# Designing a minibinder against a Caldithrix abyssi pyrophosphokinase

The target is 2-amino-4-hydroxy-6-hydroxymethyldihydropteridine pyrophosphokinase, an enzyme of folate biosynthesis, from Caldithrix abyssi.

Target sequence: MQYWIGLGSNLGDRLENLKLARQALNRFGTIQCSSPVYQTAAWGKKDQPPFLNAVVLLESGLNPFRLLRKLKQTEVRLGRTKSERWGPRKIDLDILEWEGTPVQTSILKIPHPLLKQRVFVLQPMAWIDQQFTFRSGEKIATLLQQLEGHDDCQLLIEKW

The starting design is a helical minibinder of 93 residues: HRFPVAIYYLGKAIDEIDGSEIGDMAYVEELLEEMKKELKKKTNLSDKKVNALVDEMFMTSLLAFDKIENLSFDERLEAYRKIAEKLYEKKKQ

A model of the two together, with the target as the first chain:
């Protein structure tokens, strides 16, 4: 099953955090494509460091809840240091979309409920597949033309 | 033992995740909704607090599963019960 995975980091060595998280995804399936890394302003919190964001296309045999478990375990493992046992997370991993039927539980919603509102995931997704079509039939390129905030999301690193 | 029916639904949901193939998640959703209904009957917590509590109980238990997967179903329920009681006491305060 094909999964669209969002990666974000705004703490510590942000690029290294993305690389380590992507490396961990290879344990859960086969990475078919990685977007460039984009830099964005922190969503909803203007006084935080800028995020680095990327999207990965992952082929996996895990069901969505098994994959969620693996992603959350990875966030915990990569988000802790000896001196910051309760510190903020260094990496965010989200299931944005998958090719299976929608998931509508309180702990996991696929498609991601904010997917169509977030330029920092849509722009990396469109880089991977310019012809991506939402379940509504709406095309990602059309949606990106309608959204504000393109200037806040800039391609930073093409190959990582 | 607090919330034995809710903990049963939690245990069934986690087992369904481990046993399910890709594409059949509707039963997990049903089990979690039954768990929410049971906690609403057994506590004075608001719906918002019950939903948050179920999310915390489920995610914490799901993360713990790798360490207890070889135990019997009843033994796993005991582990989930301990998680659930700790989280409930926090939410109640």
């Amino acid at each position: 099953m094909q999964y669209w995975i969002g990666l974000g980091s705004n703490l510590g060595d942000r690029l290294e955090n993305l690389k380590l998280a992507r490396q961990a995804l290879n344990r859960f399936g086969t990475i078919q494509c990685s977007s460039p890394v984009y830099q964005t302003a922190a969503w909803g919190k203007k006084d935080q460091p800028p995020f680095l964001n990327a999207v990965v296309l992952l082929e996996s045999g895990l069901n969505p809840f098994r994959l969620l478990r693996k992603l959350k375990q990875t966030e915990v493992r990569l988000g802790r240091t000896k001196s910051e046992r309760w510190g903020p997370r260094k990496i965010d991993l989200d299931i944005l979309e998958w090719e299976g039927t929608p998931v509508q539980t309180s702990i996991l919603k696929i498609p991601h409920p904010l997917l169509k509102q977030r330029v920092f995931v849509l722009q990396p997704m469109a880089w991977i597949d310019q012809q991506f079509t939402f379940r509504s039939g709406e095309k990602i390129a059309t949606l990106l033309q309608q959204l504000e905030g393109h200037d806040d999301c800039q391609l930073l690193i093409e190959k990582w | 033992h607090r919330f034995p029916v809710a903990i049963y639904y939690l245990g069934k949901a986690i087992d369904e995740i481990d046993g399910s193939e890709i594409g059949d998640m509707a039963y997990v959703e049903e089990l979690l909704e039954e768990m929410k209904k049971e906690l609403k009957k057994k506590t004075n917590l608001s719906d918002k607090k019950v939903n948050a509590l179920v999310d915390e109980m489920f995610m914490t238990s799901l993360l713990a599963f790798d360490k207890i997967e070889n135990l019997s179903f009843d033994e796993r329920l005991e582990a989930y019960r301990k998680i659930a009681e700790k989280l409930y006491e926090k939410k109640k305060q």

The target's site centres on a helix bearing Phe65, Arg66, Arg69, Lys70, Lys72 and Gln73. Around it lie a loop containing Asn63, a strand from Val103 to Thr105, and a loop containing Ser106 and Ile107. Every structure and binding outcome here comes from computation rather than experiment.

Each variant is made from, and compared with, the best design so far, called the reference.

## Asp66Glu

Is predicted binding to the target diminished in the Asp66Glu variant?

Result: Yes, diminished. In the starting design, Asp66 on the binder's third helix forms a salt bridge with target Arg69 and a hydrogen bond with target Gln73. Glutamate keeps the charge and adds a methylene group, yet the variant cannot be placed reliably on the target, so no new contacts are available to explain the loss. The starting design remains the reference.

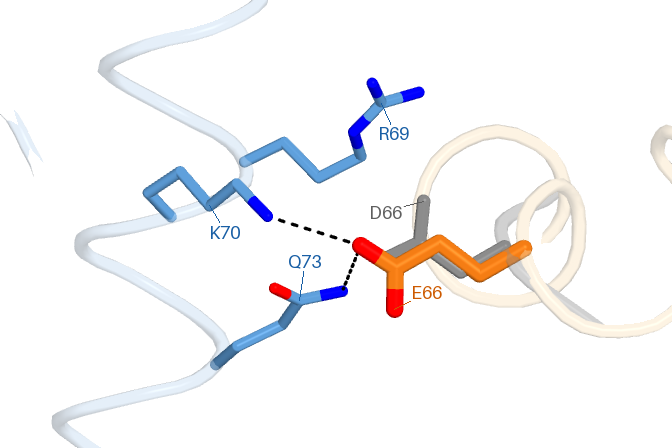
Asp66Glu with target Arg69, Lys70 and Gln73; close-ups show the old side chain in gray, the new one in orange and target residues in blue. Only one of the repeated predictions is pictured each time, with dashes for its possible hydrogen bonds; the description keeps to bonds found in a majority of the models.

## Asp18Glu, Asn51Lys and Asp66Glu

Evaluate how Asp18Glu, Asn51Lys and Asp66Glu together affect this binder.

Result: The variant is predicted to outperform the reference, and replaces it. On the binder's first helix, Asp18 pairs with target Arg66, whereas the longer Glu18 reaches both Arg66 and Arg69. Glu66 keeps the links to target Arg69 and Gln73 and adds a salt bridge to Lys70. On the third helix, Lys51 rests against target Ser106, where Asn51 has no lasting contact.

Elsewhere, binder Glu21 gains a backbone-to-backbone hydrogen bond with target Asn63, and binder Leu62 gains contact with target Phe65 and a backbone hydrogen bond to Arg69. Longer acidic side chains plausibly suit this basic helix, but Asp66Glu loses on its own, so the credit belongs to the combination.

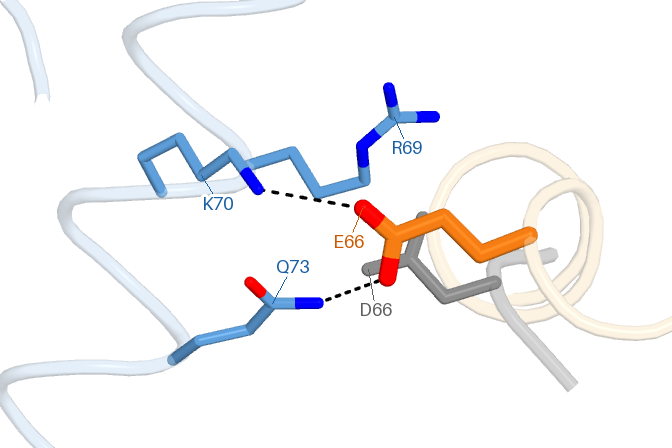
Asp66Glu with target Arg69, Lys70 and Gln73.

## Leu63Met

Explain whether the Leu63Met variant gains or loses predicted affinity for the target.

Result: It gains predicted affinity and becomes the reference. Leu63, on the binder's third helix, lies against target Arg69. Methionine keeps that contact and extends to Lys72, although binder Lys51 loses touch with target Ser106. Arginine and lysine have hydrocarbon stems beneath their charged tips, and a flexible, unbranched side chain probably lies along them more easily.

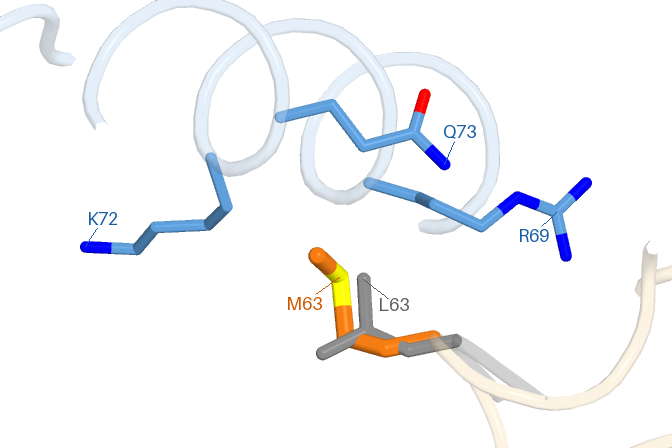
Leu63Met with target Arg69, Lys72 and Gln73.

## Gly23Ala and Ala26Lys

Is the variant with Gly23Ala and Ala26Lys expected to bind the target worse?

Result: No, better by prediction, and both mutations are carried forward. Gly23, in the loop between the binder's first two helices, has no lasting target contact, while Ala23 sits against target Asn63. Binder Glu21 gives up its backbone hydrogen bond to that residue. Position 26, on the second helix, makes no stable contact as either alanine or lysine. The added methyl group at 23 may fill a small gap or stiffen the loop, but its effect cannot be separated from that of Lys26.

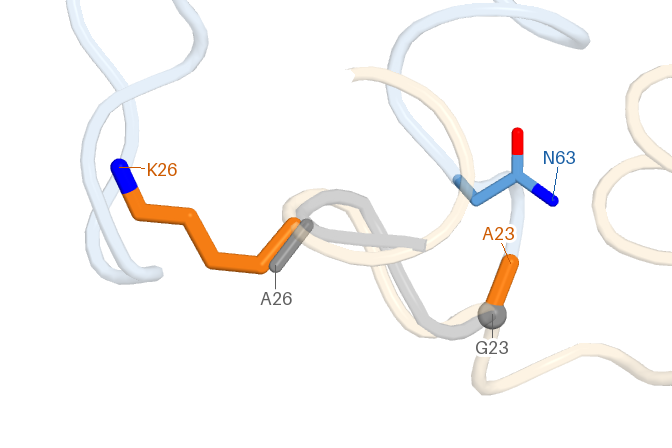
Gly23Ala and Ala26Lys with target Asn63.

## Val28Ile

Does Val28Ile hurt the binder's modelled binding?

Result: No, it helps in the model, and Ile28 joins the reference. This position on the binder's second helix touches target Phe65 both before and after the mutation. With the partner unchanged, the likely explanation is that isoleucine's extra carbon fits more snugly against the aromatic ring.

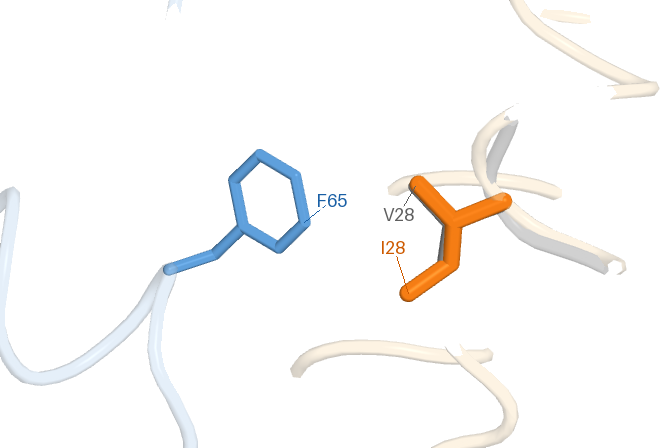
Val28Ile with target Phe65.

## Ala23Thr, Asp55Ile and Phe65Leu

True or false: Ala23Thr, Asp55Ile and Phe65Leu together strengthen predicted binding.

Result: False; predicted binding gets much weaker, and the reference stands. Asp55, on the binder's third helix, hydrogen-bonds to target Ser106 and contacts Ile107. Isoleucine cannot make that side-chain bond and only grazes Ser106. Thr23 loses alanine's contact with target Asn63, while binder position 65 merely brushes target Arg69 as either residue.

The binder also shifts on the target. Its Glu29 trades the Gln104 backbone for Ser106, its Ile17 loses a backbone hydrogen bond to Arg66, and its Met25 leaves Pro64. Losing the polar anchor at 55 may contribute, though no mutation is isolated.

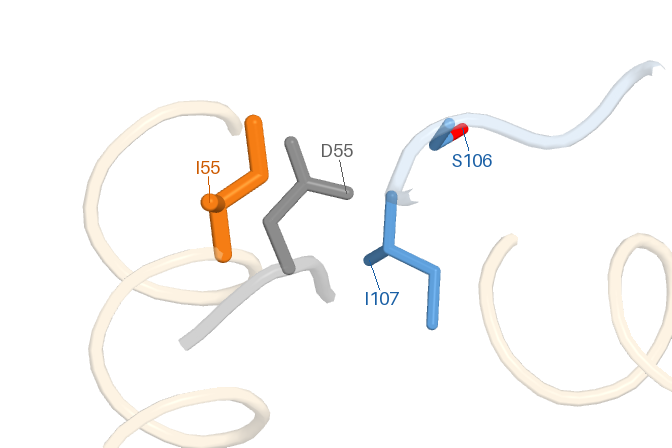
Asp55Ile with target Ser106 and Ile107.

## Glu29Lys and Leu62Phe

Is predicted binding diminished in the variant with Glu29Lys and Leu62Phe?

Result: No, it is about the same, and neither mutation is kept. On the binder's second helix, Lys29 still lies along target Gln104 and Thr105 but lacks glutamate's hydrogen bond to the Gln104 backbone. On the third, Phe62 retains leucine's contact with target Phe65 and its backbone bond to Arg69, and adds packing against Arg69. Binder Lys51 now hydrogen-bonds to target Ser106, and binder Met59 meets Ile107. Either both mutations are tolerated or their effects cancel.

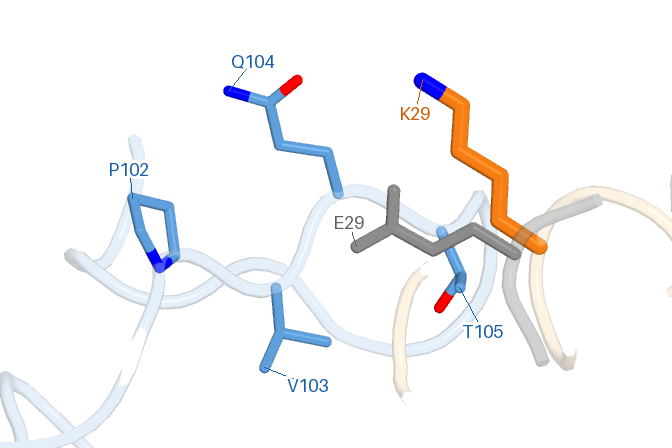
Glu29Lys with target Pro102, Val103, Gln104 and Thr105.

## Glu29Asp and Leu62His

Evaluate how Glu29Asp and Leu62His affect this binder.

Result: The variant is predicted to fall far short of the reference and is dropped. The shorter Asp29 stays against target Thr105 but leaves Gln104, bonding instead to the side chain and backbone of Ser106. His62 touches target Phe65 and Arg69 but loses the backbone hydrogen bond to Arg69, and binder Met63 also loses its contact with that arginine. A polar imidazole may suit the Phe65 patch poorly, or the shorter acid may strain the fit along the strand.

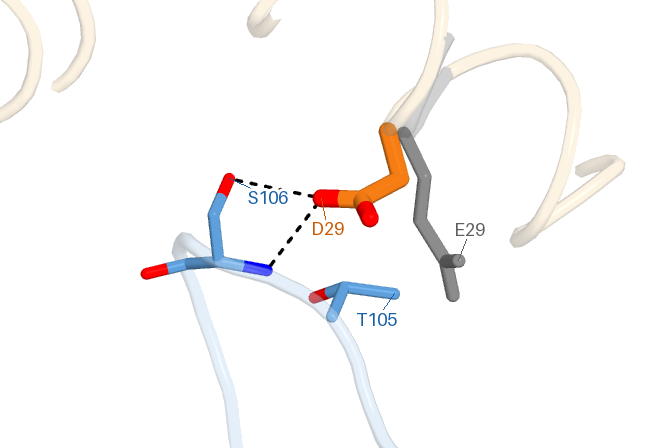
Glu29Asp with target Thr105 and Ser106, the old binder laid onto the new pose.

## Glu29Trp, Leu62Gln and Met63Phe

Explain whether the variant with Glu29Trp, Leu62Gln and Met63Phe gains or loses predicted affinity.

Result: It loses a great deal of predicted affinity and is discarded. In the reference, Glu29 holds the target strand at Gln104 and Thr105, Leu62 meets target Phe65, and Met63 lies against target Arg69 and, in this model, Gln73. The variant has no dependable bound arrangement, so any cause is conjecture. Two flexible side chains become bulky rings, and a polar amide replaces a hydrophobic contact.

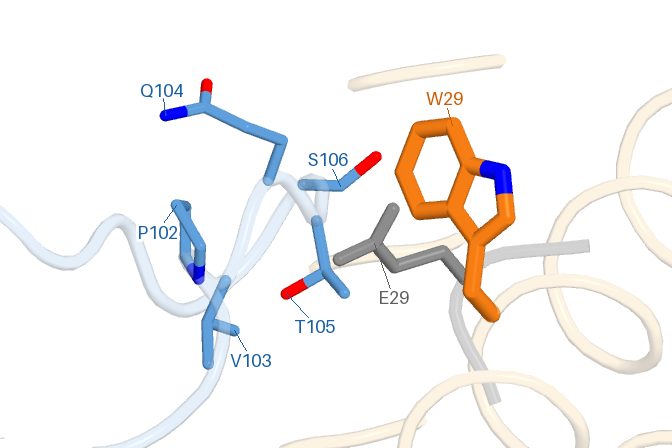
Glu29Trp with target residues Pro102 through Ser106.

## Ile17Val and Met63Glu

Is the variant with Ile17Val and Met63Glu expected to bind worse?

Result: Yes, far worse by prediction, so the reference is unchanged. Ile17, on the binder's first helix, touches target Phe65, and its backbone hydrogen-bonds to Asn63 and Arg66. Met63 offers a nonpolar surface to target Arg69. The variant's placement is too uncertain to assign contacts. Valine may cover Phe65 less well, and glutamate, despite its complementary charge, may be a poor substitute for methionine's packing.

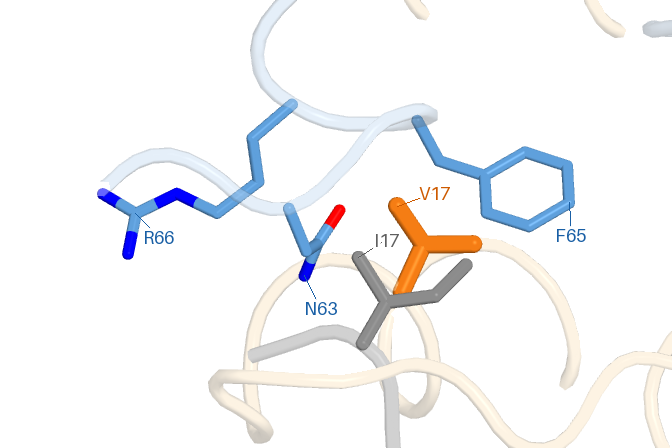
Ile17Val with target Asn63, Phe65 and Arg66.

## Ala64Glu and Tyr80Phe

Do Ala64Glu and Tyr80Phe hurt modelled binding?

Result: No, they help in the model, and the variant becomes the reference. Neither position 64, on the binder's third helix, nor position 80, on its fourth, has a lasting target contact before or after. Some contacts even disappear: binder Glu29 with target Thr105, Lys51 with Ser106, and Met63 with Gln73. The contacts do not explain the gain, which might reflect the binder's own fold or overall charge.

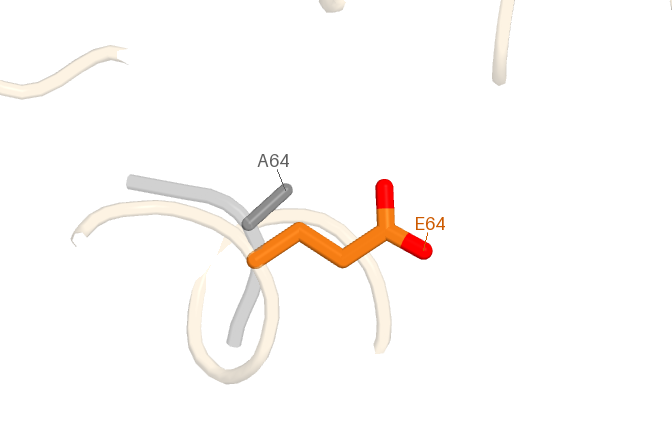
Ala64Glu, with no target residue close enough to be drawn.

## Glu18Ala, Phe58Pro and Glu66Asp

True or false: Glu18Ala, Phe58Pro and Glu66Asp together strengthen predicted binding.

Result: False; predicted binding gets much weaker, and none is kept. In the reference, Glu18 pairs with target Arg66 and Arg69, Phe58 touches target Phe65 and Ile107, and Glu66 engages target Lys70 and Gln73. No trustworthy complex emerges for the variant. Alanine cannot form salt bridges, and proline removes an aromatic contact while probably distorting the third helix. Either could be costly, and the shorter acid at 66 is not separated from them.

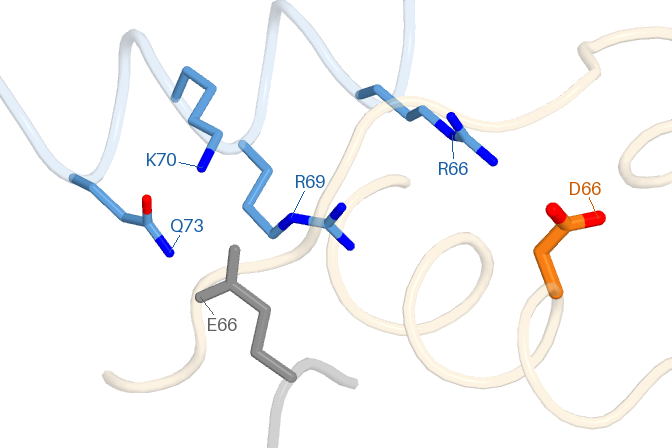
Glu66Asp with target Arg66, Arg69, Lys70 and Gln73, the variant laid onto the earlier design's pose.

## Glu18Val

Is predicted binding diminished in the Glu18Val variant?

Result: Yes, greatly diminished, and Glu18 stays. Valine only skims target Arg66, losing the salt bridges to Arg66 and Arg69 and the backbone hydrogen bond to Arg66. Neighbouring Ile17 loses its own backbone bond to that arginine, and a new contact between binder Phe65 and target Arg69 does not compensate. This single mutation suggests that the acid at 18 both matches the target's charge and holds the first helix in place.

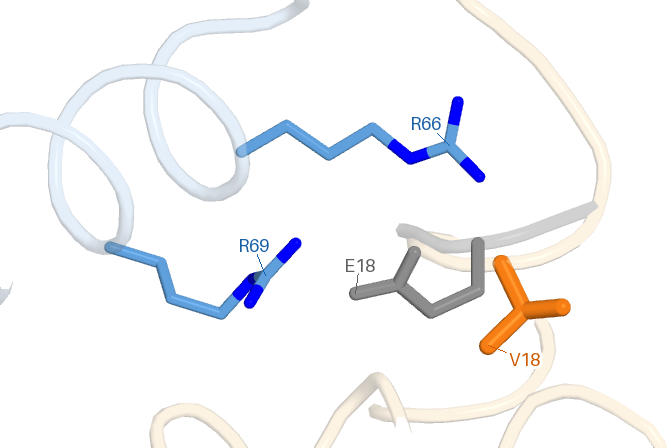
Glu18Val with target Arg66 and Arg69.

## Glu21Asn, Phe65Ile and Glu66Ala

Evaluate how Glu21Asn, Phe65Ile and Glu66Ala affect this binder.

Result: The variant is predicted to underperform the reference and is set aside. In the binder's loop, Glu21 forms a salt bridge with target Arg66. Asn21 reduces this to a hydrogen bond, while touching target Gly61 and bonding to its backbone. Ile65 sits against target Arg69 more fully than phenylalanine does, but Ala66 loses the links to Lys70 and Gln73. Removing two acids that face a basic surface plausibly outweighs the new contacts.

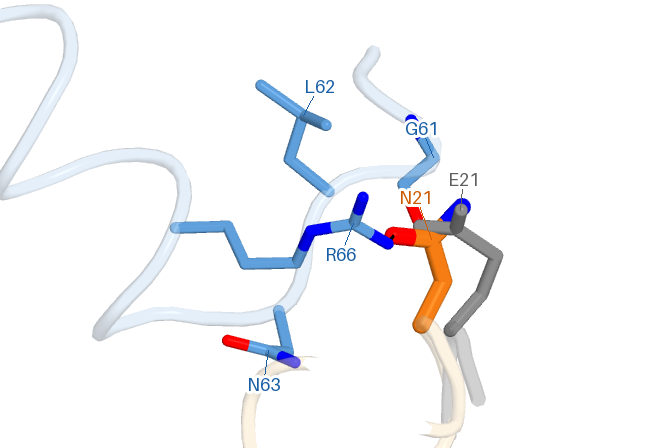
Glu21Asn with target Gly61, Leu62, Asn63 and Arg66.

## Glu66Asp

Explain whether the Glu66Asp variant gains or loses predicted affinity.

Result: Neither; predicted affinity is roughly conserved, and the reference keeps Glu66. The shorter aspartate has no lasting target contact, giving up the salt bridge to Lys70 and the hydrogen bond to Gln73. Those bonds therefore seem to add little here, although the retained charge may still help at a distance. Since aspartate beats glutamate in the starting design, the preference at 66 apparently depends on the surrounding residues.

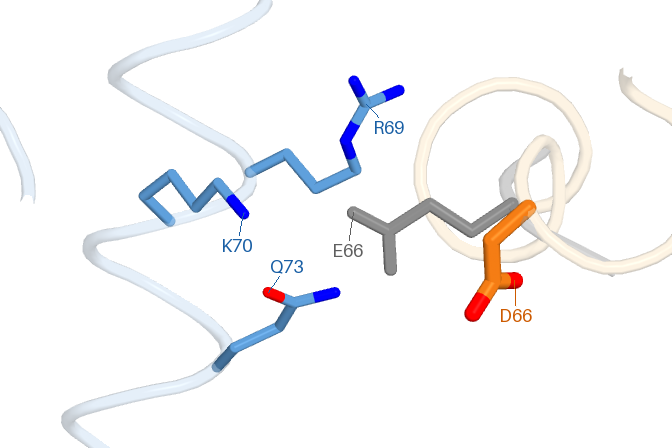
Glu66Asp with target Arg69, Lys70 and Gln73.

## The final design

The best design overall is the reference established by Ala64Glu and Tyr80Phe. It also carries Asp18Glu, Gly23Ala, Ala26Lys, Val28Ile, Asn51Lys, Leu63Met and Asp66Glu. It is predicted to bind far better than the start, with a confidently modelled interface.

Final sequence: HRFPVAIYYLGKAIDEIEGSEIADMKYIEELLEEMKKELKKKTNLSDKKVKALVDEMFMTSLMEFEKIENLSFDERLEAFRKIAEKLYEKKKQ

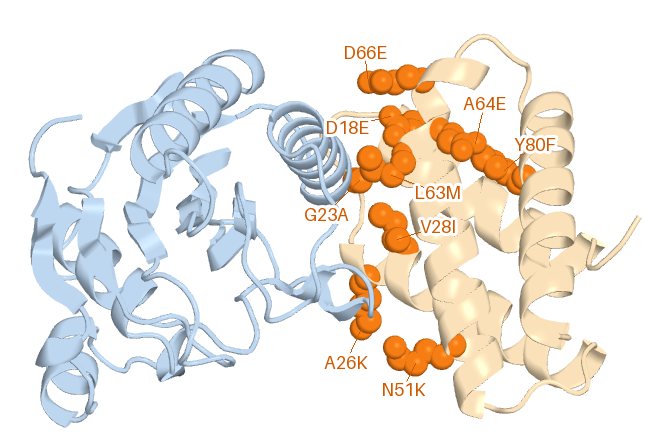
The whole final complex, with the target in pale blue, the binder in pale orange and side chains that differ from the start as orange spheres.

## What this target wants from a binder

The predictions favor hydrophobic cover for target Phe65, supplied by binder Ile17, Met25, Ile28, Phe58 and Leu62, with Phe58 and Met59 also meeting target Ile107. Isoleucine is preferred to valine at 28, and methionine to leucine at 63, against target Arg69 and Lys72.

They also favor acids facing the target's basic helix. Binder Glu18, paired with Arg66 and Arg69, has the clearest support. Glu21 adds a salt bridge to Arg66, and position 66 accepts either acid in the final design. At the edges, the favored design places Ala23 against target Asn63, Glu29 at the Gln104 backbone and Asp55 at Ser106.

The clearest thing to avoid is trading the acid at 18 for a small nonpolar residue. Proline at 58, polar residues at 62, isoleucine at 55, aspartate or tryptophan at 29, valine at 17, threonine at 23, and glutamate or phenylalanine at 63 all appear in variants predicted to be much weaker. They warrant caution, but each is tested only alongside other mutations.